The target was a DUF1834-containing protein from Magnetobacterium, or possibly one domain of it: MEDILSIERAIIAKLKTIAALKNVGSYSGQFDTVLTLTLPAVLVMYDSATIDNVAGRGVHGIVTVRFTVLVVGKTSYGRETISTDVRSSLDAVRNALNGLQINGKNKILTWEGEKLEMISKAGEFWYAQSYKFIDSLSEGLKQ

The starting design was a minibinder of 79 residues: SPDRNFRFAQKMLAVLDKHGGGSDDPKVKQLRAMMVKKLDDVRTGKAPAVFNSELVLWYVRMKDVLTPDQFEELLRKLQ

A model of the two together, with the target as the first chain:
Amino acid sequence: MEDILSIERAIIAKLKTIAALKNVGSYSGQFDTVLTLTLPAVLVMYDSATIDNVAGRGVHGIVTVRFTVLVVGKTSYGRETISTDVRSSLDAVRNALNGLQINGKNKILTWEGEKLEMISKAGEFWYAQSYKFIDSLSEGLKQ
Amino acid sequence: SPDRNFRFAQKMLAVLDKHGGGSDDPKVKQLRAMMVKKLDDVRTGKAPAVFNSELVLWYVRMKDVLTPDQFEELLRKLQ
């Protein structure tokens, strides 16, 4: 889906404007190369596209496209407290992406929440932020 | 590809079982349970063969529970 890649590229381009982030990229689970991250880092992943019919209104559906954005930071305090640097990275990513207009259109990326997924033994906090982009079925299918 | 990602998940589980099978470590048990459940759900058609963030998070969890030598073995098997 070309539109999915265009959205992903726009997200990555916006995140690269955040000077504090040392690594920004996409990732789809390819492990034939070593995953090496300079922290703080962000990985952008397409999650899903779901359709809701527009009941009683016509022939178009509403497509909700979701992305997962992994935000990874390291803390000097270990597993017991989140560091200011990790919190700052989470806030910076959310502030950049929530409300982002994709490719100059009046369709925007919306933050849906965040979750701590794990804390590694090296003290890396792995957070997942969820974002949605709402599109129409006819626009999603046009190309 | 879905087939490639499924094979990677199977290889991760195989390495985990070789070095951590029967472990009482809660991190190993939790990781194994997540892998087995996802692989079984995909195999039986209860879930699509889509591994979004799971493979990345499993990779990081494997690094936590394996020794450096065991993790290097994993990397070689994933090539």

The site on the target had a helical side, presenting Phe31 and Leu35, and a set of strands, presenting Met45, Leu70, Met118 and Trp126, with Tyr27 in a nearby loop. Charged target residues, including Asp47, Glu117 and Lys121, accompanied this hydrophobic surface. All structures and binding effects described here were predicted, and none was measured.

The binder met the site mainly through helix 3, from Ser53 to Asp64. Its Phe8 and Met12 in helix 1 and Leu78 in helix 4 also gathered around target Phe31. Each variant was made from the incumbent, the best design up to that point, and compared with it.

The first variant combined Leu57Met in helix 3 with Leu66Arg in a loop, and it scored far below the starting design. Binder Leu57 had rested against target Glu117, while Leu66 had no lasting contact. The variant could not be placed reliably on the target. A more flexible side chain at 57 or a new charge in the loop might have been responsible.

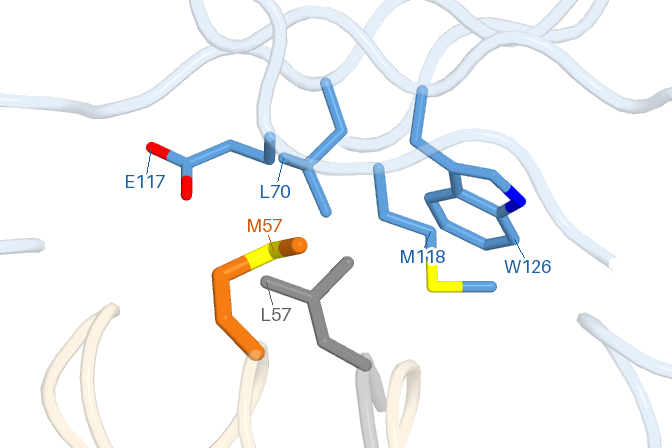
Leu57Met is shown with the old side chain in gray, the new one in orange, and target Leu70, Glu117, Met118 and Trp126 in blue. Here and below, any dashes link polar atoms that lie close in one sampled model; a bond that most other predictions lack is treated as absent in the text.

Asn52Asp and Asp64Ala, at opposite ends of helix 3, were together expected to hurt greatly. Binder Asn52 had only grazed target Met45, Tyr46 and Asp47, whereas Asp64 had lain against target Ser120 and hydrogen-bonded with Lys121. No dependable binding geometry emerged. Alanine cannot make side-chain hydrogen bonds, and an aspartate at 52 might have repelled target Asp47, so either substitution could have contributed.

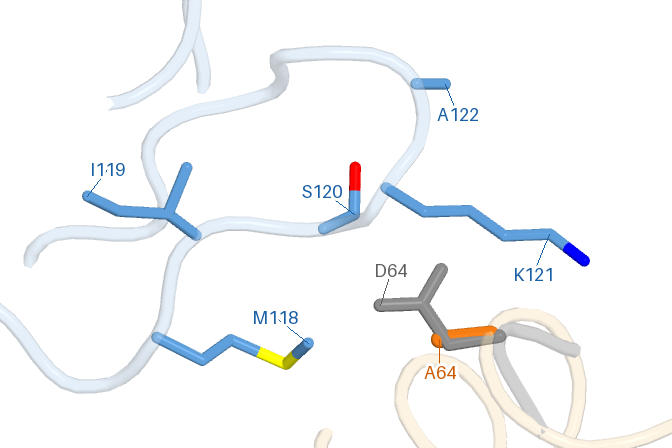
Asp64Ala is shown near target Ser120, Lys121 and Ala122, with the variant laid onto the incumbent's pose.

Val56Trp, in helix 3, came out far behind in the prediction. The valine had nestled among target Tyr27, Met45, Leu70 and Trp126, and with tryptophan the binder's placement became uncertain. Both side chains are hydrophobic, so the likely problem was size: a hollow that suited valine probably had no room for an indole ring.

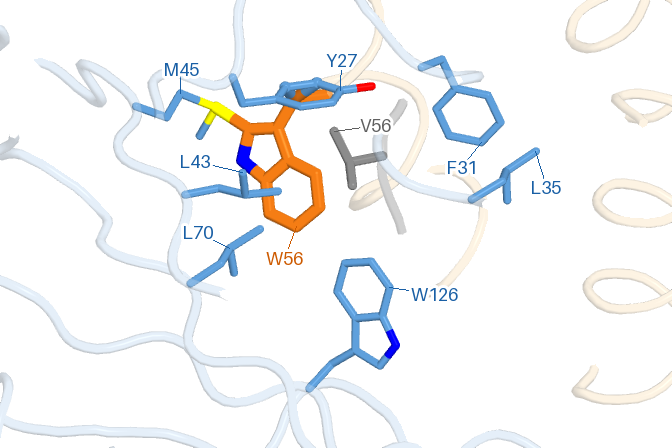
Val56Trp is shown among target Tyr27, Phe31, Met45, Leu70 and Trp126.

A variant with Phe8Glu in helix 1 and Leu55Arg in helix 3 was expected to be a far weaker binder. Both original residues had pressed against target Phe31, and the variant gave no trustworthy complex. Burying charged groups costs them their contact with water, which plausibly made this pair a poor cover for the aromatic ring.

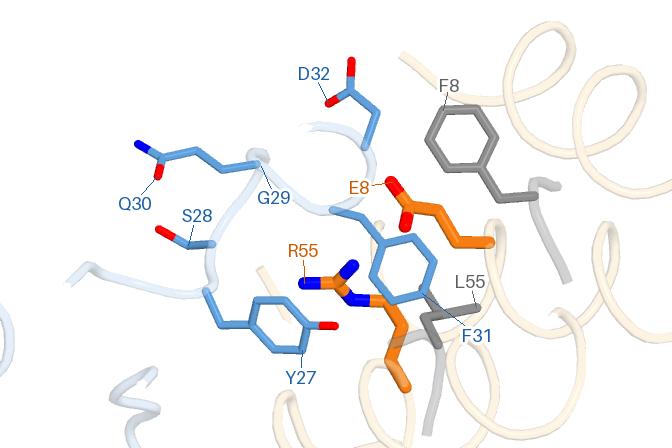
Phe8Glu and Leu55Arg are shown beside the target stretch from Tyr27 to Asp32.

Val60Pro in helix 3, with Leu66His in the loop, scored far below the incumbent. Binder Val60 had touched target Met118 and Trp126, Leu66 had no regular partner on the target, and the new contacts could not be established. Proline lacks the backbone hydrogen that a helix needs, so distortion of helix 3 was a reasonable inference, although the histidine could not be cleared.

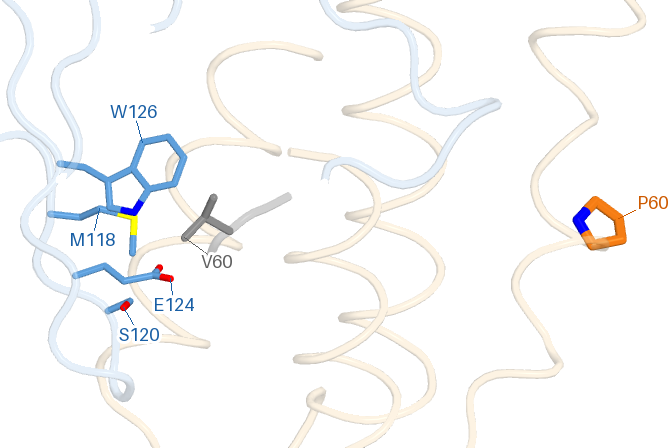
Val60Pro is shown near target Met118, Ser120 and Trp126, with the variant superimposed on the incumbent's pose.

Arg4Gln, in helix 1, scored about level with the incumbent and was not kept. Neither side chain held a steady contact with the target, which suggested that the positive charge mattered little in this design.

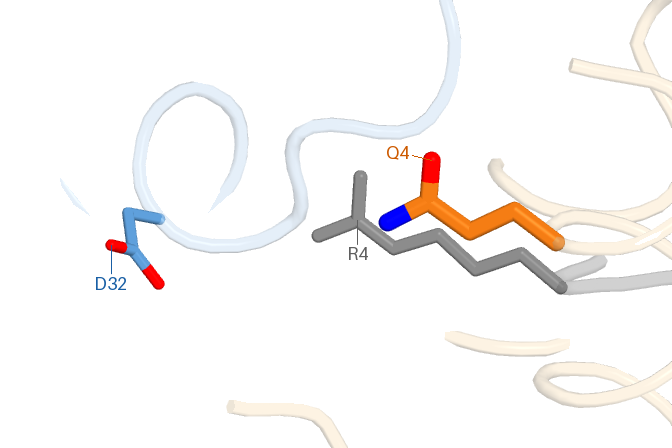
Arg4Gln is shown with target Asp32.

Leu55Met, in helix 3, came out roughly even in the prediction. Methionine lay against target Phe31 as leucine had, and binder Val56 gained a contact with target Val34. Position 55 apparently accepted another hydrophobic side chain of similar size, but the starting design remained the incumbent.

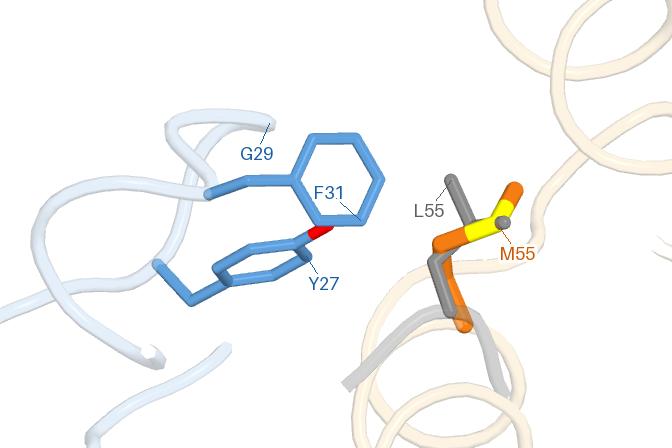
Leu55Met is shown with target Tyr27, Gly29 and Phe31.

Pairing Leu55Arg with Lys63Trp, both in helix 3, was expected to hurt severely. Binder Leu55 had helped cover target Phe31, while Lys63 had made no persistent contact, and the variant found no convincing placement. Both variants carrying Arg55 had now fared badly, consistent with a need for a nonpolar residue there, though neither tested the arginine alone.

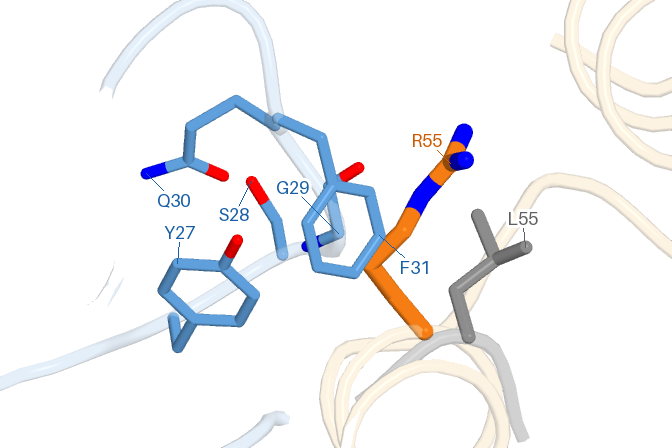
Leu55Arg is shown beside target Tyr27 through Phe31, with the variant overlaid on the incumbent's pose.

Tyr59Leu with Val60Ala, both in helix 3, came out ahead in the prediction and became the incumbent. Binder Leu59 kept the tyrosine's contacts with target Phe31 and Leu35 but gave up its hydrogen bond to the Leu35 backbone. Binder Lys63 now bonded to that backbone and leaned on the same residue, while Ala60 still reached target Met118 and Trp126. The smaller side chains may have let the helix settle more comfortably, but the credit belonged to the pair.

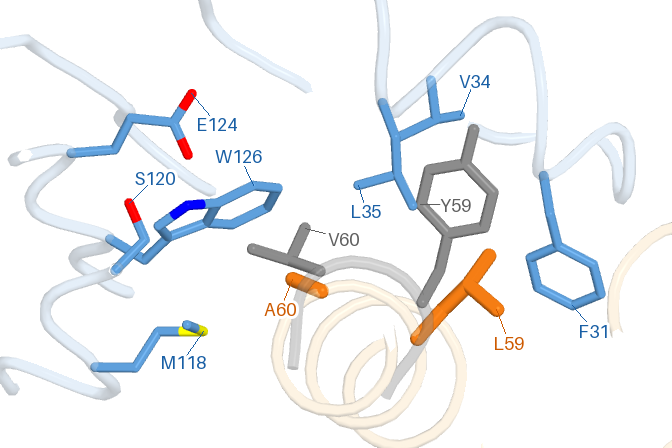
Tyr59Leu and Val60Ala are shown with target Phe31, Val34, Leu35, Met118 and Trp126.

Asn52Phe, near the start of helix 3, scored above the incumbent and was carried forward. The asparagine had hydrogen-bonded to the backbone of target Tyr46, whereas the phenylalanine lay against target Tyr27, Phe31 and Met45. Next to it, binder Phe51 gained contacts with target Asp47 and Ser48, and the backbone of binder Ser53 bonded to Asp47. Binder Ala60 lost touch with target Met118, a cost that the added hydrophobic burial and neighboring contacts seemed to outweigh.

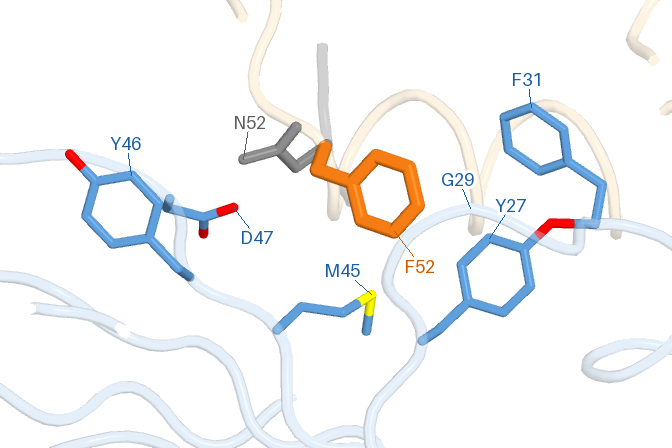
Asn52Phe is shown among target Tyr27, Phe31, Met45, Tyr46 and Asp47.

With Leu57Tyr and Lys63Tyr in helix 3, the design was expected to be a much weaker binder. In the incumbent, Leu57 had touched target Leu70 and Glu117, and Lys63 had bonded to the backbone of target Leu35. The variant had no reliable arrangement on the target. Crowding by the rings or loss of the lysine's hydrogen bond could have explained this.

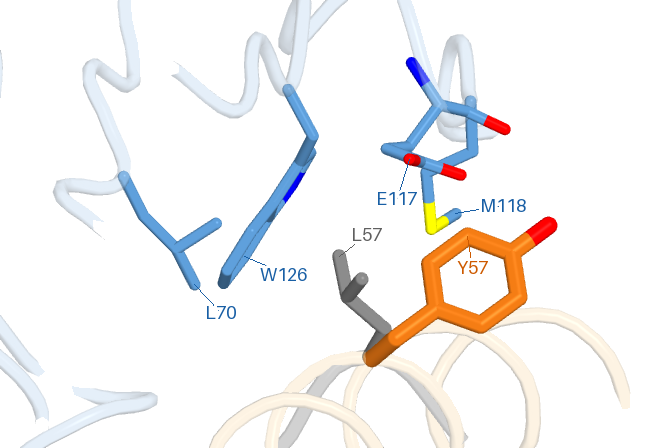
Leu57Tyr is shown near target Leu70, Glu117, Met118 and Trp126, with the variant placed in the incumbent's pose.

Val28Ala in helix 2, together with the reversion Phe52Asn, scored below the incumbent. Binder position 28 had no stable target contact with either side chain. Asn52 traded the ring's hydrophobic contacts for hydrogen bonds to the backbone of target Tyr46 and Asp47. Binder Ala60 regained target Met118, but Phe51 left target Asp47 and Ser48, and Ser53 lost its backbone bond to Asp47. Loosening around the start of helix 3 was a possible cause, as was an effect of Ala28 on the fold.

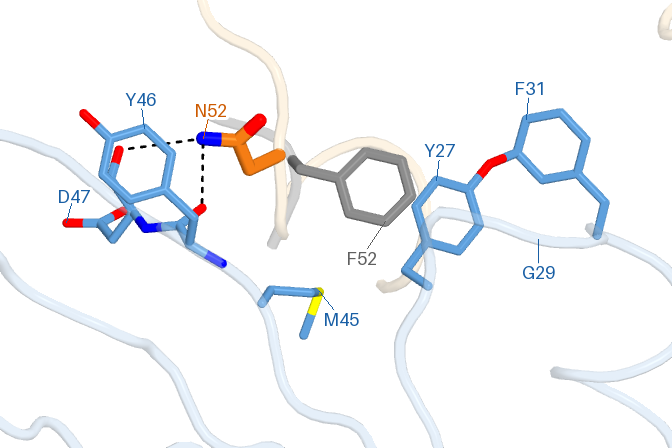
Phe52Asn is shown with target Tyr27, Phe31, Met45, Tyr46 and Asp47.

The double reversion Phe52Asn and Ala60Val came out behind in the prediction. Binder Asn52 touched target Met45 and bonded to the Tyr46 backbone, and Val60 reached target Met118 as well as Trp126. Binder Val56 and Leu75 picked up target Trp126 and Leu35, respectively. Yet the binder's Phe51 contacts and Ser53 backbone bond vanished again, suggesting that gains elsewhere did not repay a poorer fit around target Asp47.

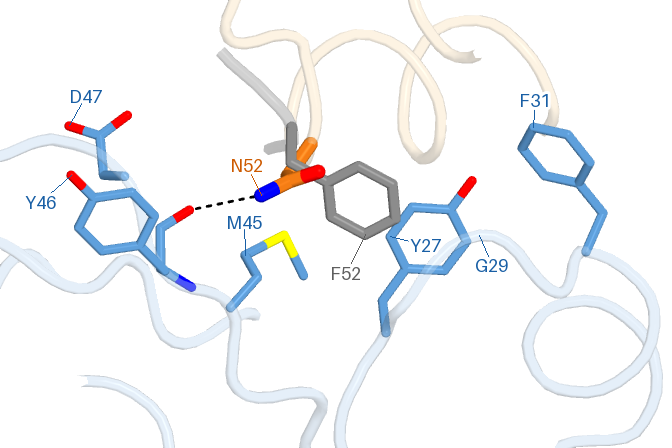
Phe52Asn is shown near target Tyr27, Gly29, Phe31, Met45 and Tyr46.

Leu59Tyr in helix 3 and Leu78Ser in helix 4 were jointly expected to hurt a great deal. Both leucines had contacted target Phe31, with binder Leu59 also meeting target Leu35, and no credible complex was obtained without them. Tyrosine at 59 had been compatible with the starting interface, so suspicion fell on the small, polar serine or on the combination.

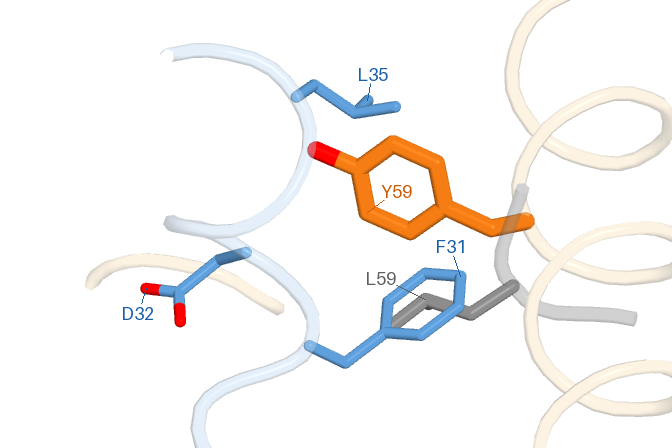
Leu59Tyr is shown with target Phe31, Asp32 and Leu35.

Met12Phe in helix 1, with Ser53Lys in helix 3, scored below the incumbent. Binder position 12 made no consistent target contact in either design. Lys53 kept the serine's contacts with target Met45 and Thr68 but replaced its hydrogen bonds to target Asp47 with a salt bridge. Binder Phe51 lost target Asp47 and Ser48, while Ala60 regained target Met118. The long lysine may have held this end of the helix away despite the favorable pairing of charges, though Phe12 could also have contributed.

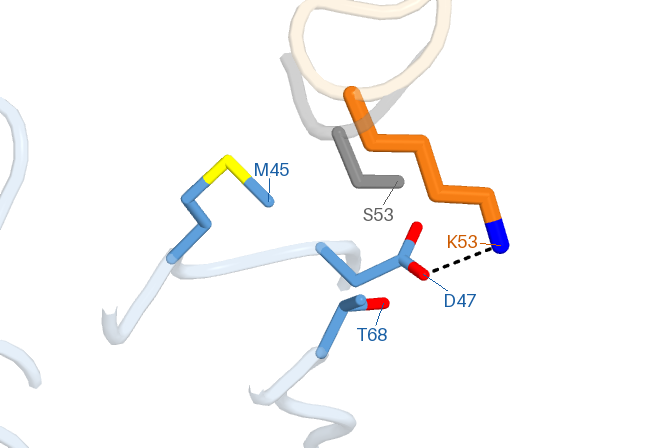
Ser53Lys is shown with target Met45, Asp47 and Thr68.

Met12Arg in helix 1 and Lys27Gln in helix 2 came out far behind in the prediction. The binder shifted on the target. Arg12 now met target Phe31, and Gln27 bonded to the backbone of target Glu117, whereas Lys27 had merely brushed target Lys121. Binder Lys38 formed a salt bridge with target Asp47 and Val56 reached target Trp126, but Phe51 lost target Asp47 and Ser48, and Phe52 lost target Phe31. The new contacts appeared to be a poor exchange for the old seating.

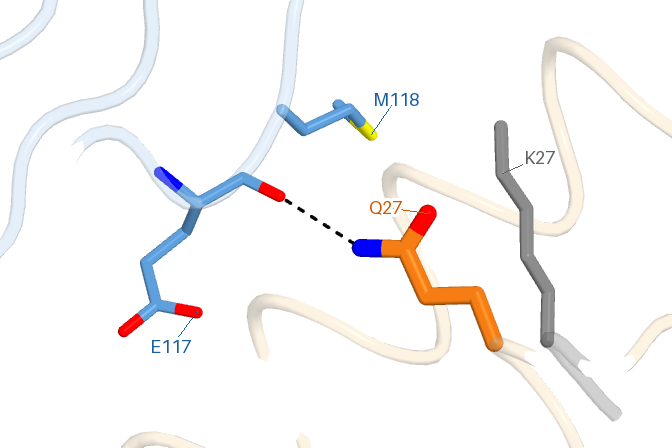
Lys27Gln is shown near target Glu117 and Met118, with the old binder laid onto the new pose.

Phe52Asn, combined with Lys77Glu in helix 4, was expected to help, and this variant became the incumbent. Binder Asn52 gave up target Phe31 and Met45 but still touched Tyr27, bonded to the Tyr46 backbone and used its own backbone to bond with Asp47. This time the binder's Phe51 contacts and Ser53 backbone bond survived. Binder Arg4 also met target Gly29 and bonded to its backbone, and binder Leu75 reached target Leu35.

Only Lys77Glu separated this variant from the earlier incumbent that Asn52Phe had displaced, which pointed to the glutamate as the source of the gain. Neither lysine nor glutamate at 77 held a target contact, so the contacts did not reveal how it acted. An indirect effect of the charge reversal was possible.

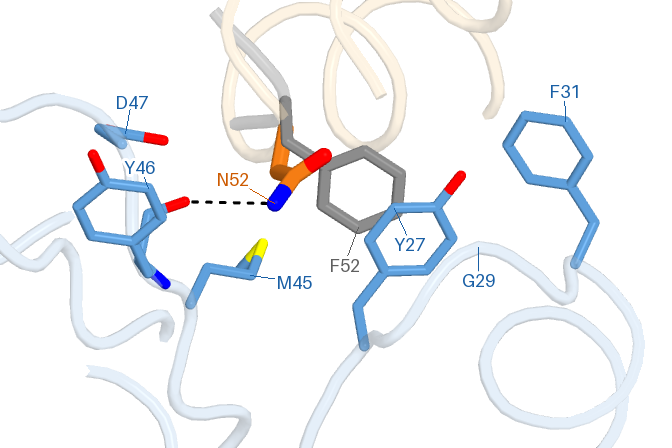
Phe52Asn is shown among target Tyr27, Gly29, Met45, Tyr46 and Asp47.

Phe51Leu, in the loop before helix 3, scored about the same as the incumbent and was not adopted. Leucine kept the contact with target Asp47 and lost the one with Ser48, so an aromatic ring did not seem essential there.

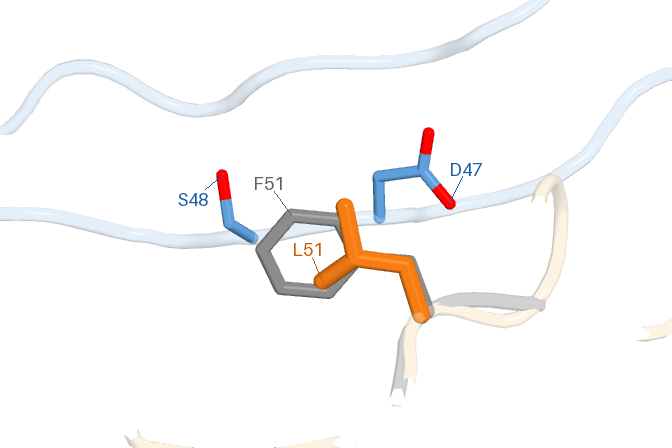
Phe51Leu is shown with target Asp47 and Ser48.

The best design overall carried Tyr59Leu, Val60Ala and Lys77Glu, and it was expected to be a far stronger binder than the starting design: SPDRNFRFAQKMLAVLDKHGGGSDDPKVKQLRAMMVKKLDDVRTGKAPAVFNSELVLWLARMKDVLTPDQFEELLRELQ

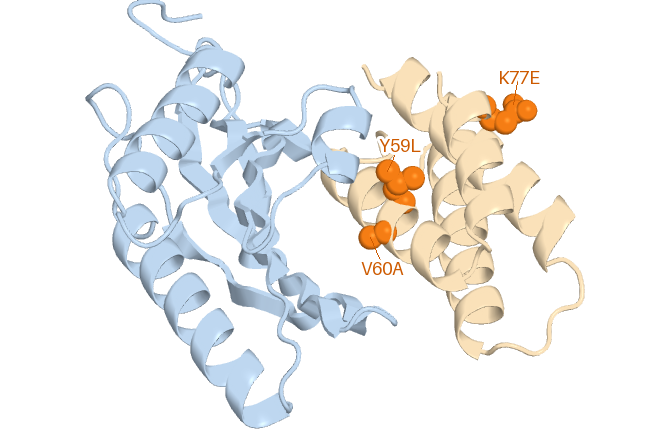
The whole final complex is shown with the target in pale blue, the binder in pale orange and the side chains that differ from the start as orange spheres.

For this target, the predictions favored a binder whose helix 3 carried the interface with small or medium hydrophobic side chains. Binder Val56 sat among target Tyr27, Val34, Met45 and Leu70, with Leu57 against target Leu70 and Glu117, and Ala60 against target Trp126. Binder Phe8, Met12, Leu55, Leu59 and Leu78 formed a nonpolar cover for target Phe31, with methionine equally acceptable at 55, while binder Leu59, Phe71 and Leu75 covered target Leu35.

The predictions also favored hydrogen bonds at both ends of that helix. At one end, binder Arg61 and Asp64 bonded to the backbone of target Glu117 and Lys121. At the other, the binder's small, polar Ser53 engaged target Asp47, alongside phenylalanine or leucine at 51. Either phenylalanine or asparagine served at 52 in designs that preserved those neighboring contacts, and glutamate was preferred to lysine at 77, outside the interface.

The clearest thing to avoid was a bulky residue such as tryptophan at 56. Paired substitutions argued, less directly, against charged or small polar side chains around target Phe31, proline within helix 3, lysine at 53, aromatic rings at 57 and 63, and the loss of binder Asp64.